Engineer: The target is a Streptomyces type II toxin-antitoxin system toxin of the RelE/ParE family: MSELYQVELEPEVTQWLDGLSDKHFGKVDDASGLLAELGPAMPMPLARPLRDGVWELRLVLGDIDARITYWIAPDRRIVFLTWFRKTQQHEEKQIARAVLARKQCEAEHGPADADFHRSASNGGMP

The starting binder is a nanobody: QVQLQESGGGLVQAGGSLRLSCAASGTILNIIVNGWYRQAPGKERELVASITGNGVLNYADSVKGRFTISRDNAKNTVYLQMNSLKPEDTAVYYCAVFTPDPENPGSLRAYWGQGTQVTVSS

Computed backbone of the complex, before any changes:
Amino acid sequence: MSELYQVELEPEVTQWLDGLSDKHFGKVDDASGLLAELGPAMPMPLARPLRDGVWELRLVLGDIDARITYWIAPDRRIVFLTWFRKTQQHEEKQIARAVLARKQCEAEHGPADADFHRSASNGGMP
Amino acid sequence: QVQLQESGGGLVQAGGSLRLSCAASGTILNIIVNGWYRQAPGKERELVASITGNGVLNYADSVKGRFTISRDNAKNTVYLQMNSLKPEDTAVYYCAVFTPDPENPGSLRAYWGQGTQVTVSS
Repeated sequence: MSELYQVELEPEVTQWLDGLSDKHFGKVDDASGLLAELGPAMPMPLARPLRDGVWELRLVLGDIDARITYWIAPDRRIVFLTWFRKTQQHEEKQIARAVLARKQCEAEHGPADADFHRSASNGGMP
Repeated sequence: QVQLQESGGGLVQAGGSLRLSCAASGTILNIIVNGWYRQAPGKERELVASITGNGVLNYADSVKGRFTISRDNAKNTVYLQMNSLKPEDTAVYYCAVFTPDPENPGSLRAYWGQGTQVTVSS
């Protein structure tokens, strides 16, 4: 029986979510919940690997074809790194930006940074 | 509400073949992806193969070239053909459907079968 992954947000993603309607936020929340349950087992086309350990979560929010980039960090953590609106077939600048964000997040990695959403389950490790 | 029923599991010798079926029933909206998953005791559930609503196939590296996923839309049934089976393929196999929730179409839901045991002996 697997514990849920803990979803953490970099500030760019938090700021974007704060601007969404309740309906659009609900869609992101639902997709995030599935990702928290499945982690690396999240199937295409819902999630797609990019490169260097970075993935994208794919969403349609009205007329916006949205992407949230993420990586699966140690200790069953999923960190949402960046977001973007897909407007081109190839989004190399967005992929590079997400890879950099992952590297910066990983360099800042310490036990305390997991607390943005919550620690692992009460009193225990995953 | 989507209900899934797997069949076709069993005991087979290494090198053998099995074909799993997953019949879907209930209120089915546009299916985004069908998946076959497996879970061995003490291990994480892993995605083995998937087929998207528009027919794009994906396989785990460990099964590529040996397993084939297919779908019969007329029967609402997804299959997993498993050839050249190895003891490492021993697991409970689950089918899954990712689709909008029939009772709340704004929500995305995963629906799971109860699983079918596959045991590959040496």

Where do they meet?

Analyst: The site centres on the target loop from Ala41 to Leu46 and the helical residues Leu34 and Leu38. Binder residues Ile32 and Val33 in CDR1, Phe98 and Leu108 in CDR3, and framework Tyr37, Leu47 and Trp112 cover this hydrophobic patch. Binder Ser107 hydrogen-bonds to target Asp30, and binder Glu44 pairs with target Arg76. Numbering is sequential along each chain. Every structure and binding effect here is a computational prediction, not a measurement.

Engineer: Taking that nanobody as the reference, would tryptophan in place of Phe98 and arginine in place of Ser107 hurt how it sticks?

Analyst: Yes, they're predicted to hurt badly. Phe98 sits against target Leu34, Leu38, Pro43 and Leu46, and Ser107 bonds to target Asp30, but the mutant has no reliable placement. Tryptophan may overfill the space, though either mutation could be responsible.

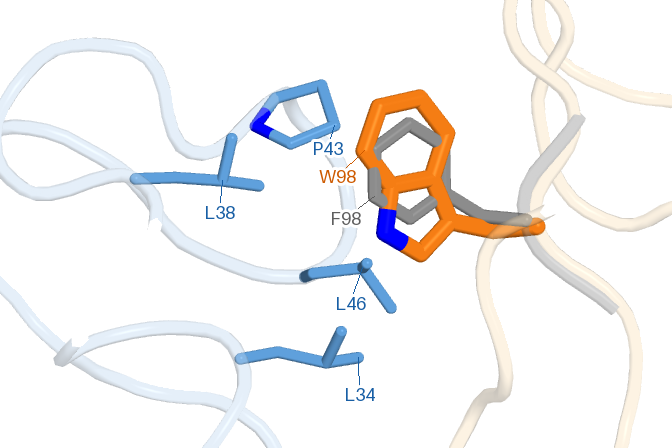
Tryptophan in place of Phe98, laid onto the reference pose, with the old side chain gray, the new one orange, and target Leu34, Leu38, Pro43 and Leu46 blue. The close-ups each come from a single predicted structure, whose polar contacts are dashed; the text counts only contacts that most of the models share.

Engineer: Characterise the outcome of serine in place of both Ile32 and Val33, asparagine in place of Thr52, and leucine in place of Phe98.

Analyst: Greatly impaired predicted binding. Ile32, Val33 and Phe98 together cover target Pro43, Pro45 and Leu46, while Thr52 in CDR2 grazes target Met44 and Pro45. No convincing complex emerges, plausibly because so much hydrophobic surface goes at once.

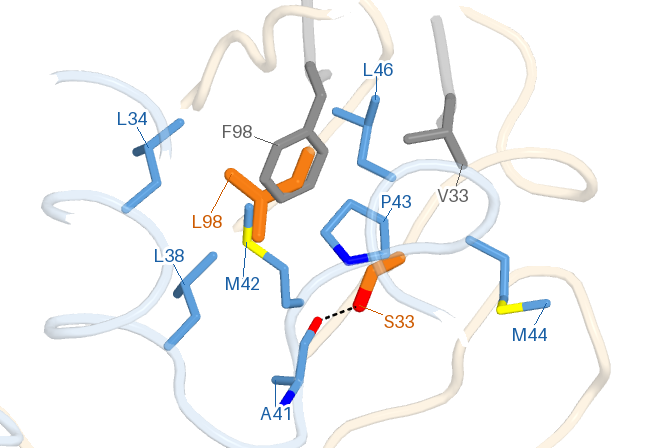
Leucine in place of Phe98 and serine in place of Val33, with target residues including Leu34, Leu38, Pro43 and Leu46.

Engineer: Could aspartate in place of Asn54 weaken the interaction?

Analyst: Unlikely; it's predicted to strengthen it, and this mutant becomes the reference. Neither side chain at this CDR2 position holds a consistent contact with the target, so the contacts don't explain the gain.

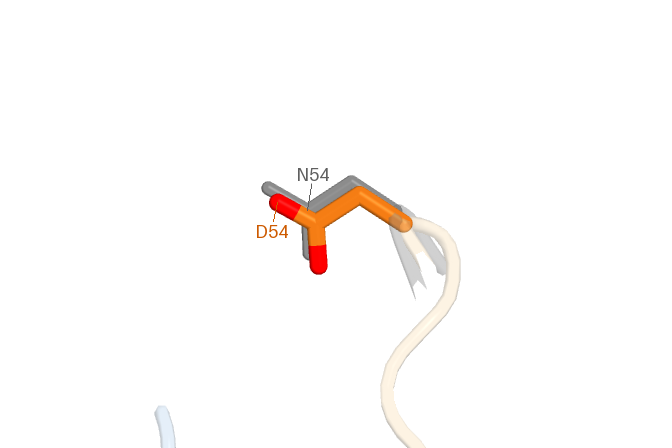
Aspartate in place of Asn54, with no target residue near enough to draw.

Engineer: Would lysine in place of Thr52 and tryptophan in place of Gly106 hurt binding?

Analyst: Yes, the predicted loss is large. Thr52 only brushes the target loop, and Gly106 in CDR3 brushes target Lys27. The mutant docks differently: Lys52 lies against target Gln104, while Trp106 meets target Asp52 and makes a backbone hydrogen bond to target Arg102. These contacts belong to another pose, so they don't simply add to the original interface.

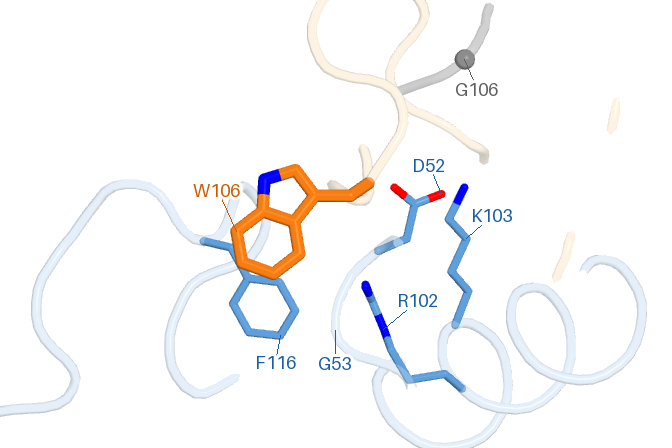
Tryptophan in place of Gly106, with the reference laid onto the new pose near target Asp52, Arg102 and Phe116.

Engineer: Characterise tyrosine in place of Val33.

Analyst: Predicted binding is severely impaired. Valine rests against target Pro43 and Pro45, whereas the tyrosine mutant can't be placed with confidence. Prolines make a loop stiff, so this surface probably suits a compact side chain and can't yield to a large ring.

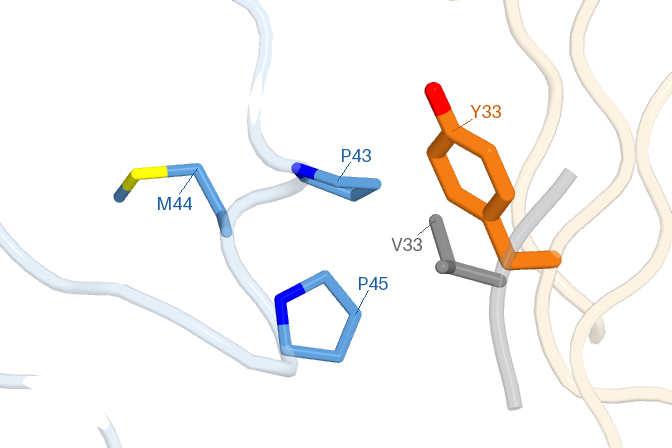
Tyrosine in place of Val33, beside target Pro43, Met44 and Pro45.

Engineer: Could lysine in place of Thr52, on its own, weaken the interaction?

Analyst: Yes, it's expected to weaken it greatly. Threonine's light touch on target Met44 and Pro45 gives way to an uncertain pose. Lysine is therefore enough to do harm without Trp106, perhaps because a long, charged chain fits poorly beside this nonpolar loop.

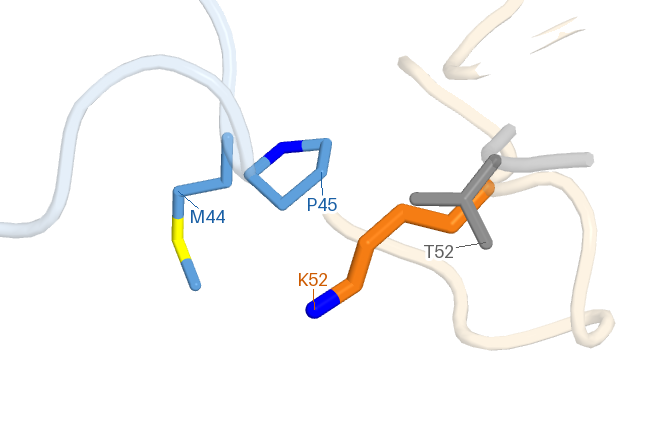
Lysine in place of Thr52, beside target Met44 and Pro45.

Engineer: Would arginine in place of Asn104 hurt how the binder sticks?

Analyst: No, the prediction shows no real effect, so the reference stays. Asn104 in CDR3 has no regular partner, while arginine forms a salt bridge with target Asp30. Such a pair may barely repay the cost of shedding water and fixing a flexible side chain.

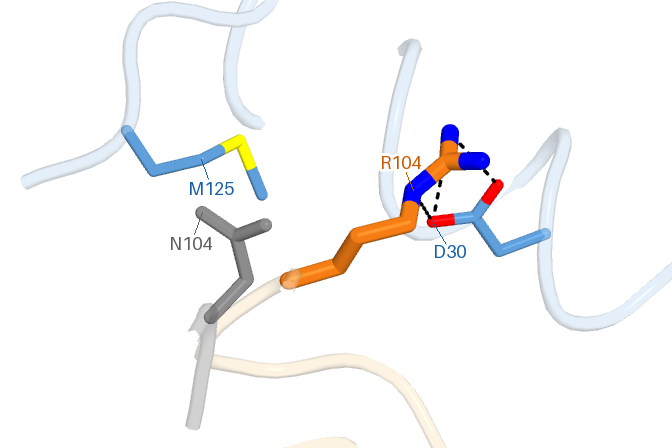
Arginine in place of Asn104, with target Asp30 and Met125.

Engineer: Characterise aspartate in place of Ser107.

Analyst: Essentially unchanged predicted binding, and the mutation isn't kept. Serine's hydrogen bond to target Asp30 is replaced by two negative charges close together. However, binder Arg109 gains a salt bridge to that same target residue, which may offset the repulsion.

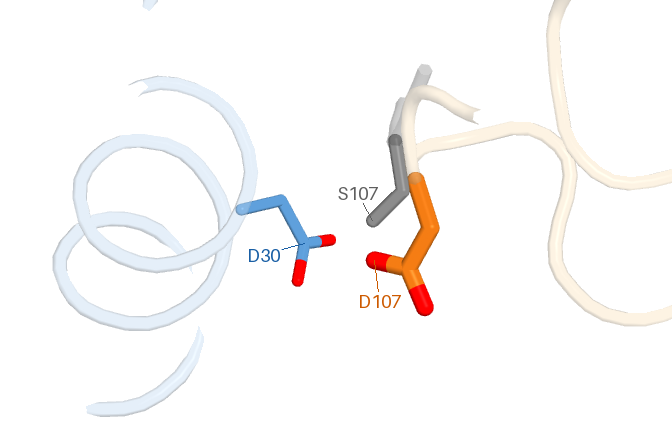
Aspartate in place of Ser107, beside target Asp30.

Engineer: Could serine in place of Thr52 weaken the interaction?

Analyst: Unlikely; it's predicted to stay similar, and the reference keeps threonine. Serine still grazes target Pro45 but no longer Met44, suggesting that threonine's methyl group contributes little.

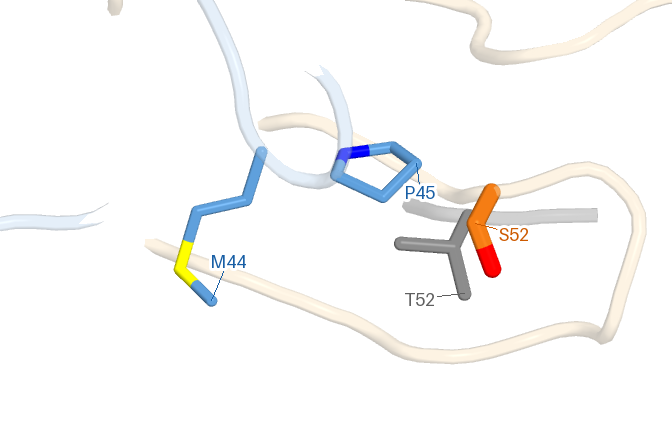
Serine in place of Thr52, with target Met44 and Pro45.

Engineer: Would binding suffer with alanine in place of Val33, tyrosine in place of Thr52, isoleucine in place of Gly106 and phenylalanine in place of Leu108?

Analyst: Yes, it's predicted to suffer heavily. In the reference, Val33 meets the target prolines, Leu108 meets target Leu46, and the other two make glancing contacts. The mutant finds no dependable pose. Trimming one side chain while enlarging three may spoil the fit, but no single mutation can be blamed.

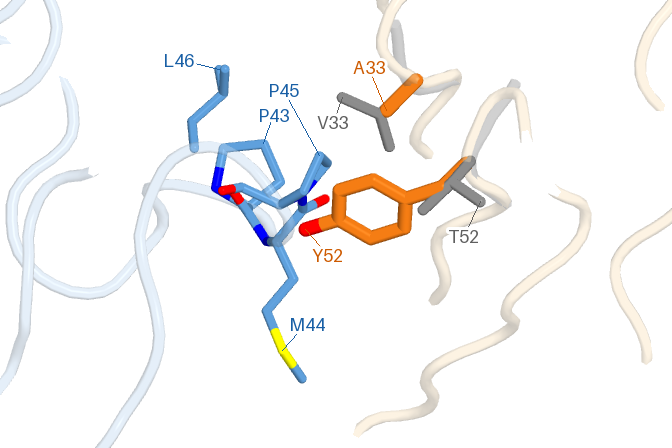
Tyrosine in place of Thr52 and alanine in place of Val33, laid onto the reference pose by target Pro43 through Leu46.

Engineer: Characterise aspartate in place of binder Asn30 together with glycine in place of Pro105.

Analyst: Improved predicted binding, and both enter the reference. Binder position 30, in CDR1, has no lasting contact before or after. In CDR3, Gly105 makes a backbone hydrogen bond to target Lys27 that proline lacks. Binder Leu108 also gains packing against target Ala31, and binder Ala110 against target Leu34, while binder Arg109 forms a salt bridge with target Asp30. Glycine may let CDR3 settle against the helix, although the aspartate could contribute too.

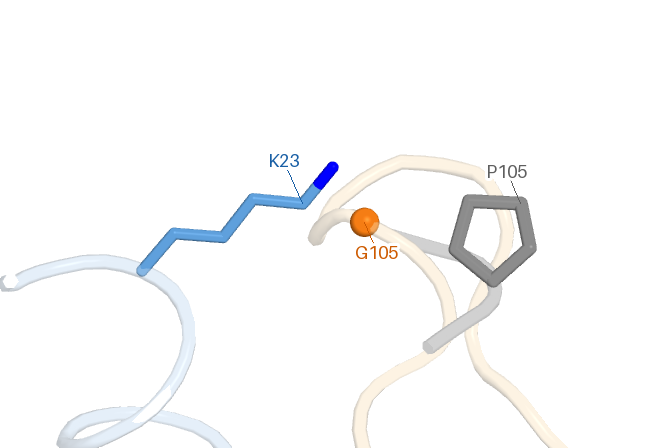
Glycine in place of Pro105, with the earlier binder laid onto the new pose near target Lys23.

Engineer: Could arginine in place of Gly105, alanine in place of Ser107, lysine in place of Arg109 and glycine in place of Ala110 weaken the interaction?

Analyst: Yes, they're expected to weaken it sharply. Arg105 keeps the backbone bond to target Lys27, but positions 107 and 109 both lose their polar links to target Asp30. Gly110 loses target Leu34, and Leu108 loses target Ala31. There is new packing: binder Ala107 and Asn104 against target Lys27, Val33 against target Leu46, and Phe98 against target Leu34. Apparently it doesn't make up for the losses.

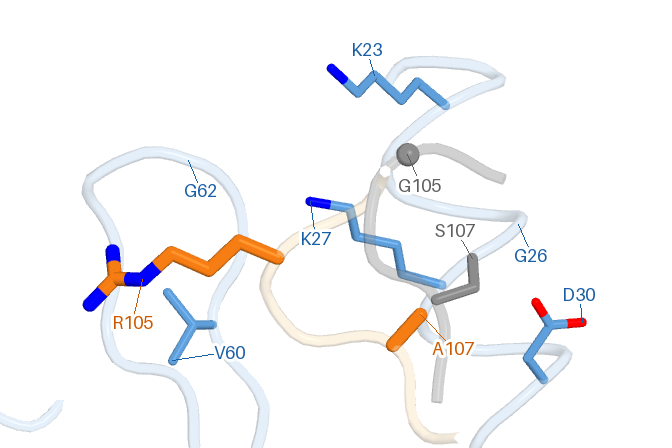
Alanine in place of Ser107 and arginine in place of Gly105, with target residues including Lys23, Gly26, Lys27 and Asp30.

Engineer: Would it hurt to have glutamate in place of Leu29, alanine in place of both Thr52 and Thr99, and arginine in place of Pro102?

Analyst: No, it's predicted to help, actually, and all four join the reference. Position 29 in CDR1 and positions 99 and 102 in CDR3 have no stable target contact either way, and Ala52 just brushes target Pro45. The bond from Gly105 to target Lys27 and the bridge from Arg109 to target Asp30 both disappear, so neither seems essential. The contacts leave the gain unexplained.

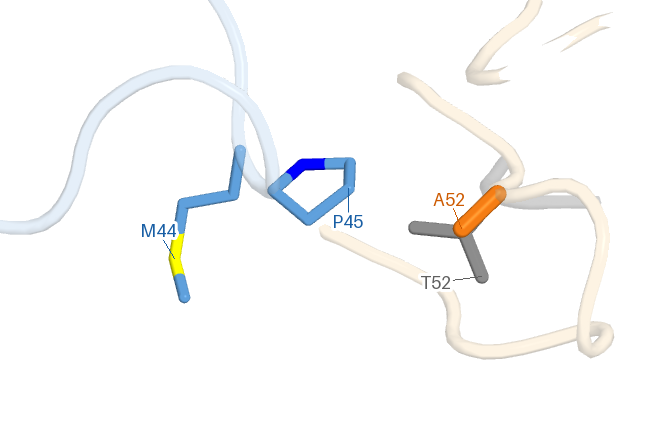
Alanine in place of Thr52, with target Met44 and Pro45.

Engineer: Characterise phenylalanine in place of Ala110.

Analyst: Strongly impaired binding is predicted. Alanine's methyl tucks against target Leu34, and with phenylalanine the binder has no trustworthy pose. The surface is hydrophobic, but there is probably too little room for a ring.

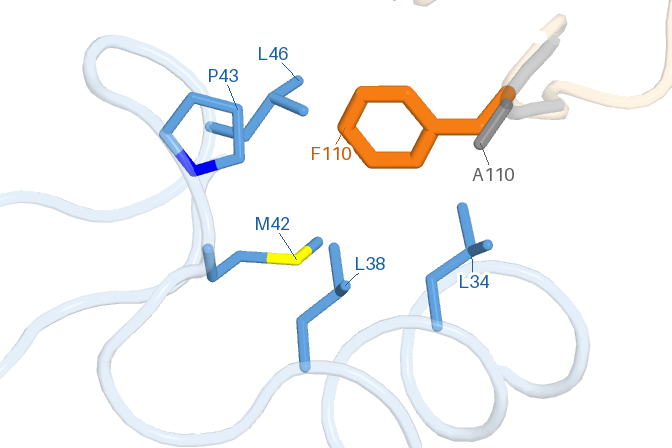
Phenylalanine in place of Ala110, with target Leu34, Leu38, Met42, Pro43 and Leu46.

Engineer: Could phenylalanine in place of Val33, proline in place of Gly106, arginine in place of Ser107 and histidine in place of Leu108 weaken the interaction?

Analyst: Yes, they're predicted to weaken it drastically. In the reference, Val33 rests on the target prolines, Gly106 skims target Lys27, Ser107 bonds to target Asp30, and Leu108 covers target Ala31, Leu34 and Leu46. The mutant settles into no clear position. A ring at position 33 may crowd the loop, as tyrosine seems to, and histidine may be too polar for leucine's spot, but the four effects can't be separated.

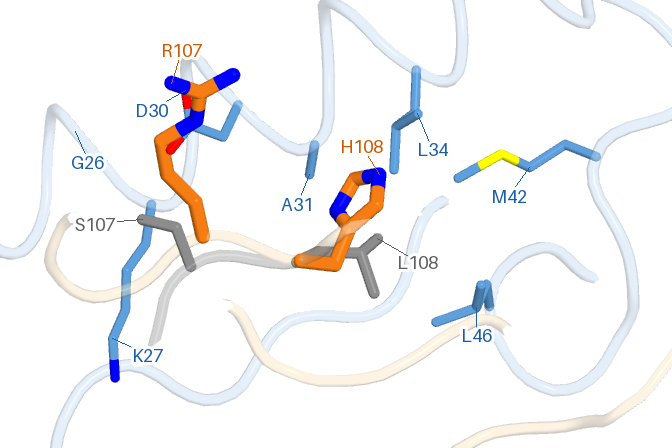
Histidine in place of Leu108 and arginine in place of Ser107, laid onto the reference pose near target Lys27, Asp30, Ala31, Leu34 and Leu46.

Engineer: Would tyrosine in place of Phe98 and isoleucine in place of Ala110 hurt how the binder sticks?

Analyst: Yes, the modelled interaction is far weaker. Phe98 nestles among target Leu38, Pro43 and Leu46, with Ala110 against target Leu34, but the mutant's placement is uncertain. A buried hydroxyl, the extra bulk of isoleucine, or both could account for it.

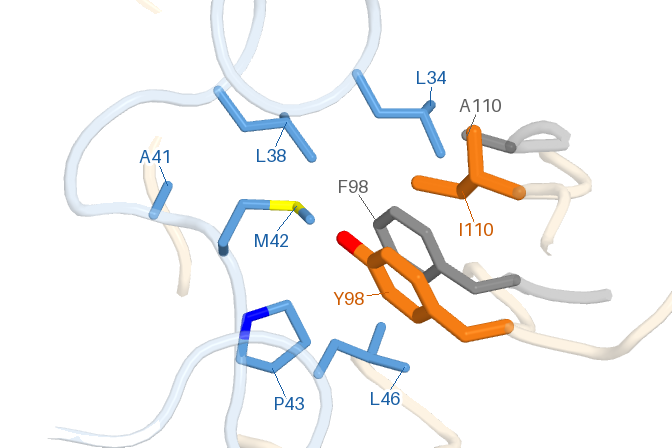
Tyrosine in place of Phe98 and isoleucine in place of Ala110, with target residues including Leu34, Leu38, Pro43 and Leu46.

Engineer: Which design comes out best overall?

Analyst: The current reference, which differs from the start by Glu29, Asp30, Ala52, Asp54, Ala99, Arg102 and Gly105. Its interface is confidently modelled, and its predicted binding is far better than the starting nanobody's. Its sequence is: QVQLQESGGGLVQAGGSLRLSCAASGTIEDIIVNGWYRQAPGKERELVASIAGDGVLNYADSVKGRFTISRDNAKNTVYLQMNSLKPEDTAVYYCAVFAPDRENGGSLRAYWGQGTQVTVSS

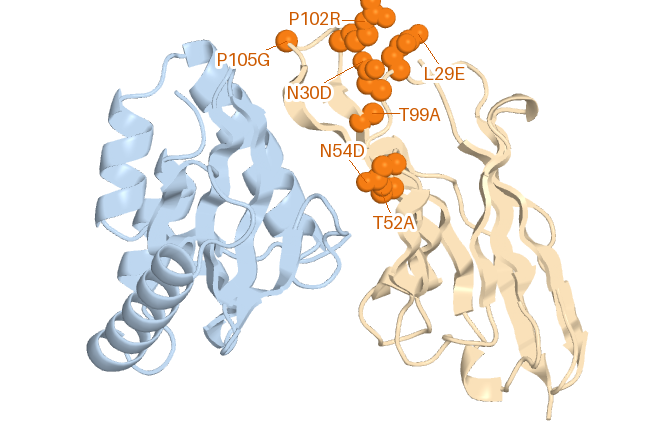
The whole final complex, with the target pale blue, the binder pale orange, and side chains that differ from the start as orange spheres.

Engineer: So what does this target want from a binder?

Analyst: The predictions favor a closely fitted hydrophobic face. Binder Ile32 and a compact Val33 cover the target's Pro43 to Leu46 stretch, Phe98 sits among target Leu38, Pro43 and Leu46, and Leu108 and a small Ala110 meet target Leu34. Framework Tyr37, Leu47 and Trp112 complete that face against target Ala41, Pro43 and Leu38. At the edges, binder Glu44 pairs with target Arg76 and Ser107 bonds to target Asp30, though aspartate is tolerated at position 107 and an extra salt bridge from position 104 brings no clear gain.

The predicted gains all come from mutations outside the hydrophobic core, and every mutant that alters Val33, Phe98, Leu108 or Ala110 fares far worse, though most carry several mutations. The predictions therefore favor preserving that core, keeping position 52 small, and above all avoiding aromatic rings at positions 33 and 110 and lysine at 52.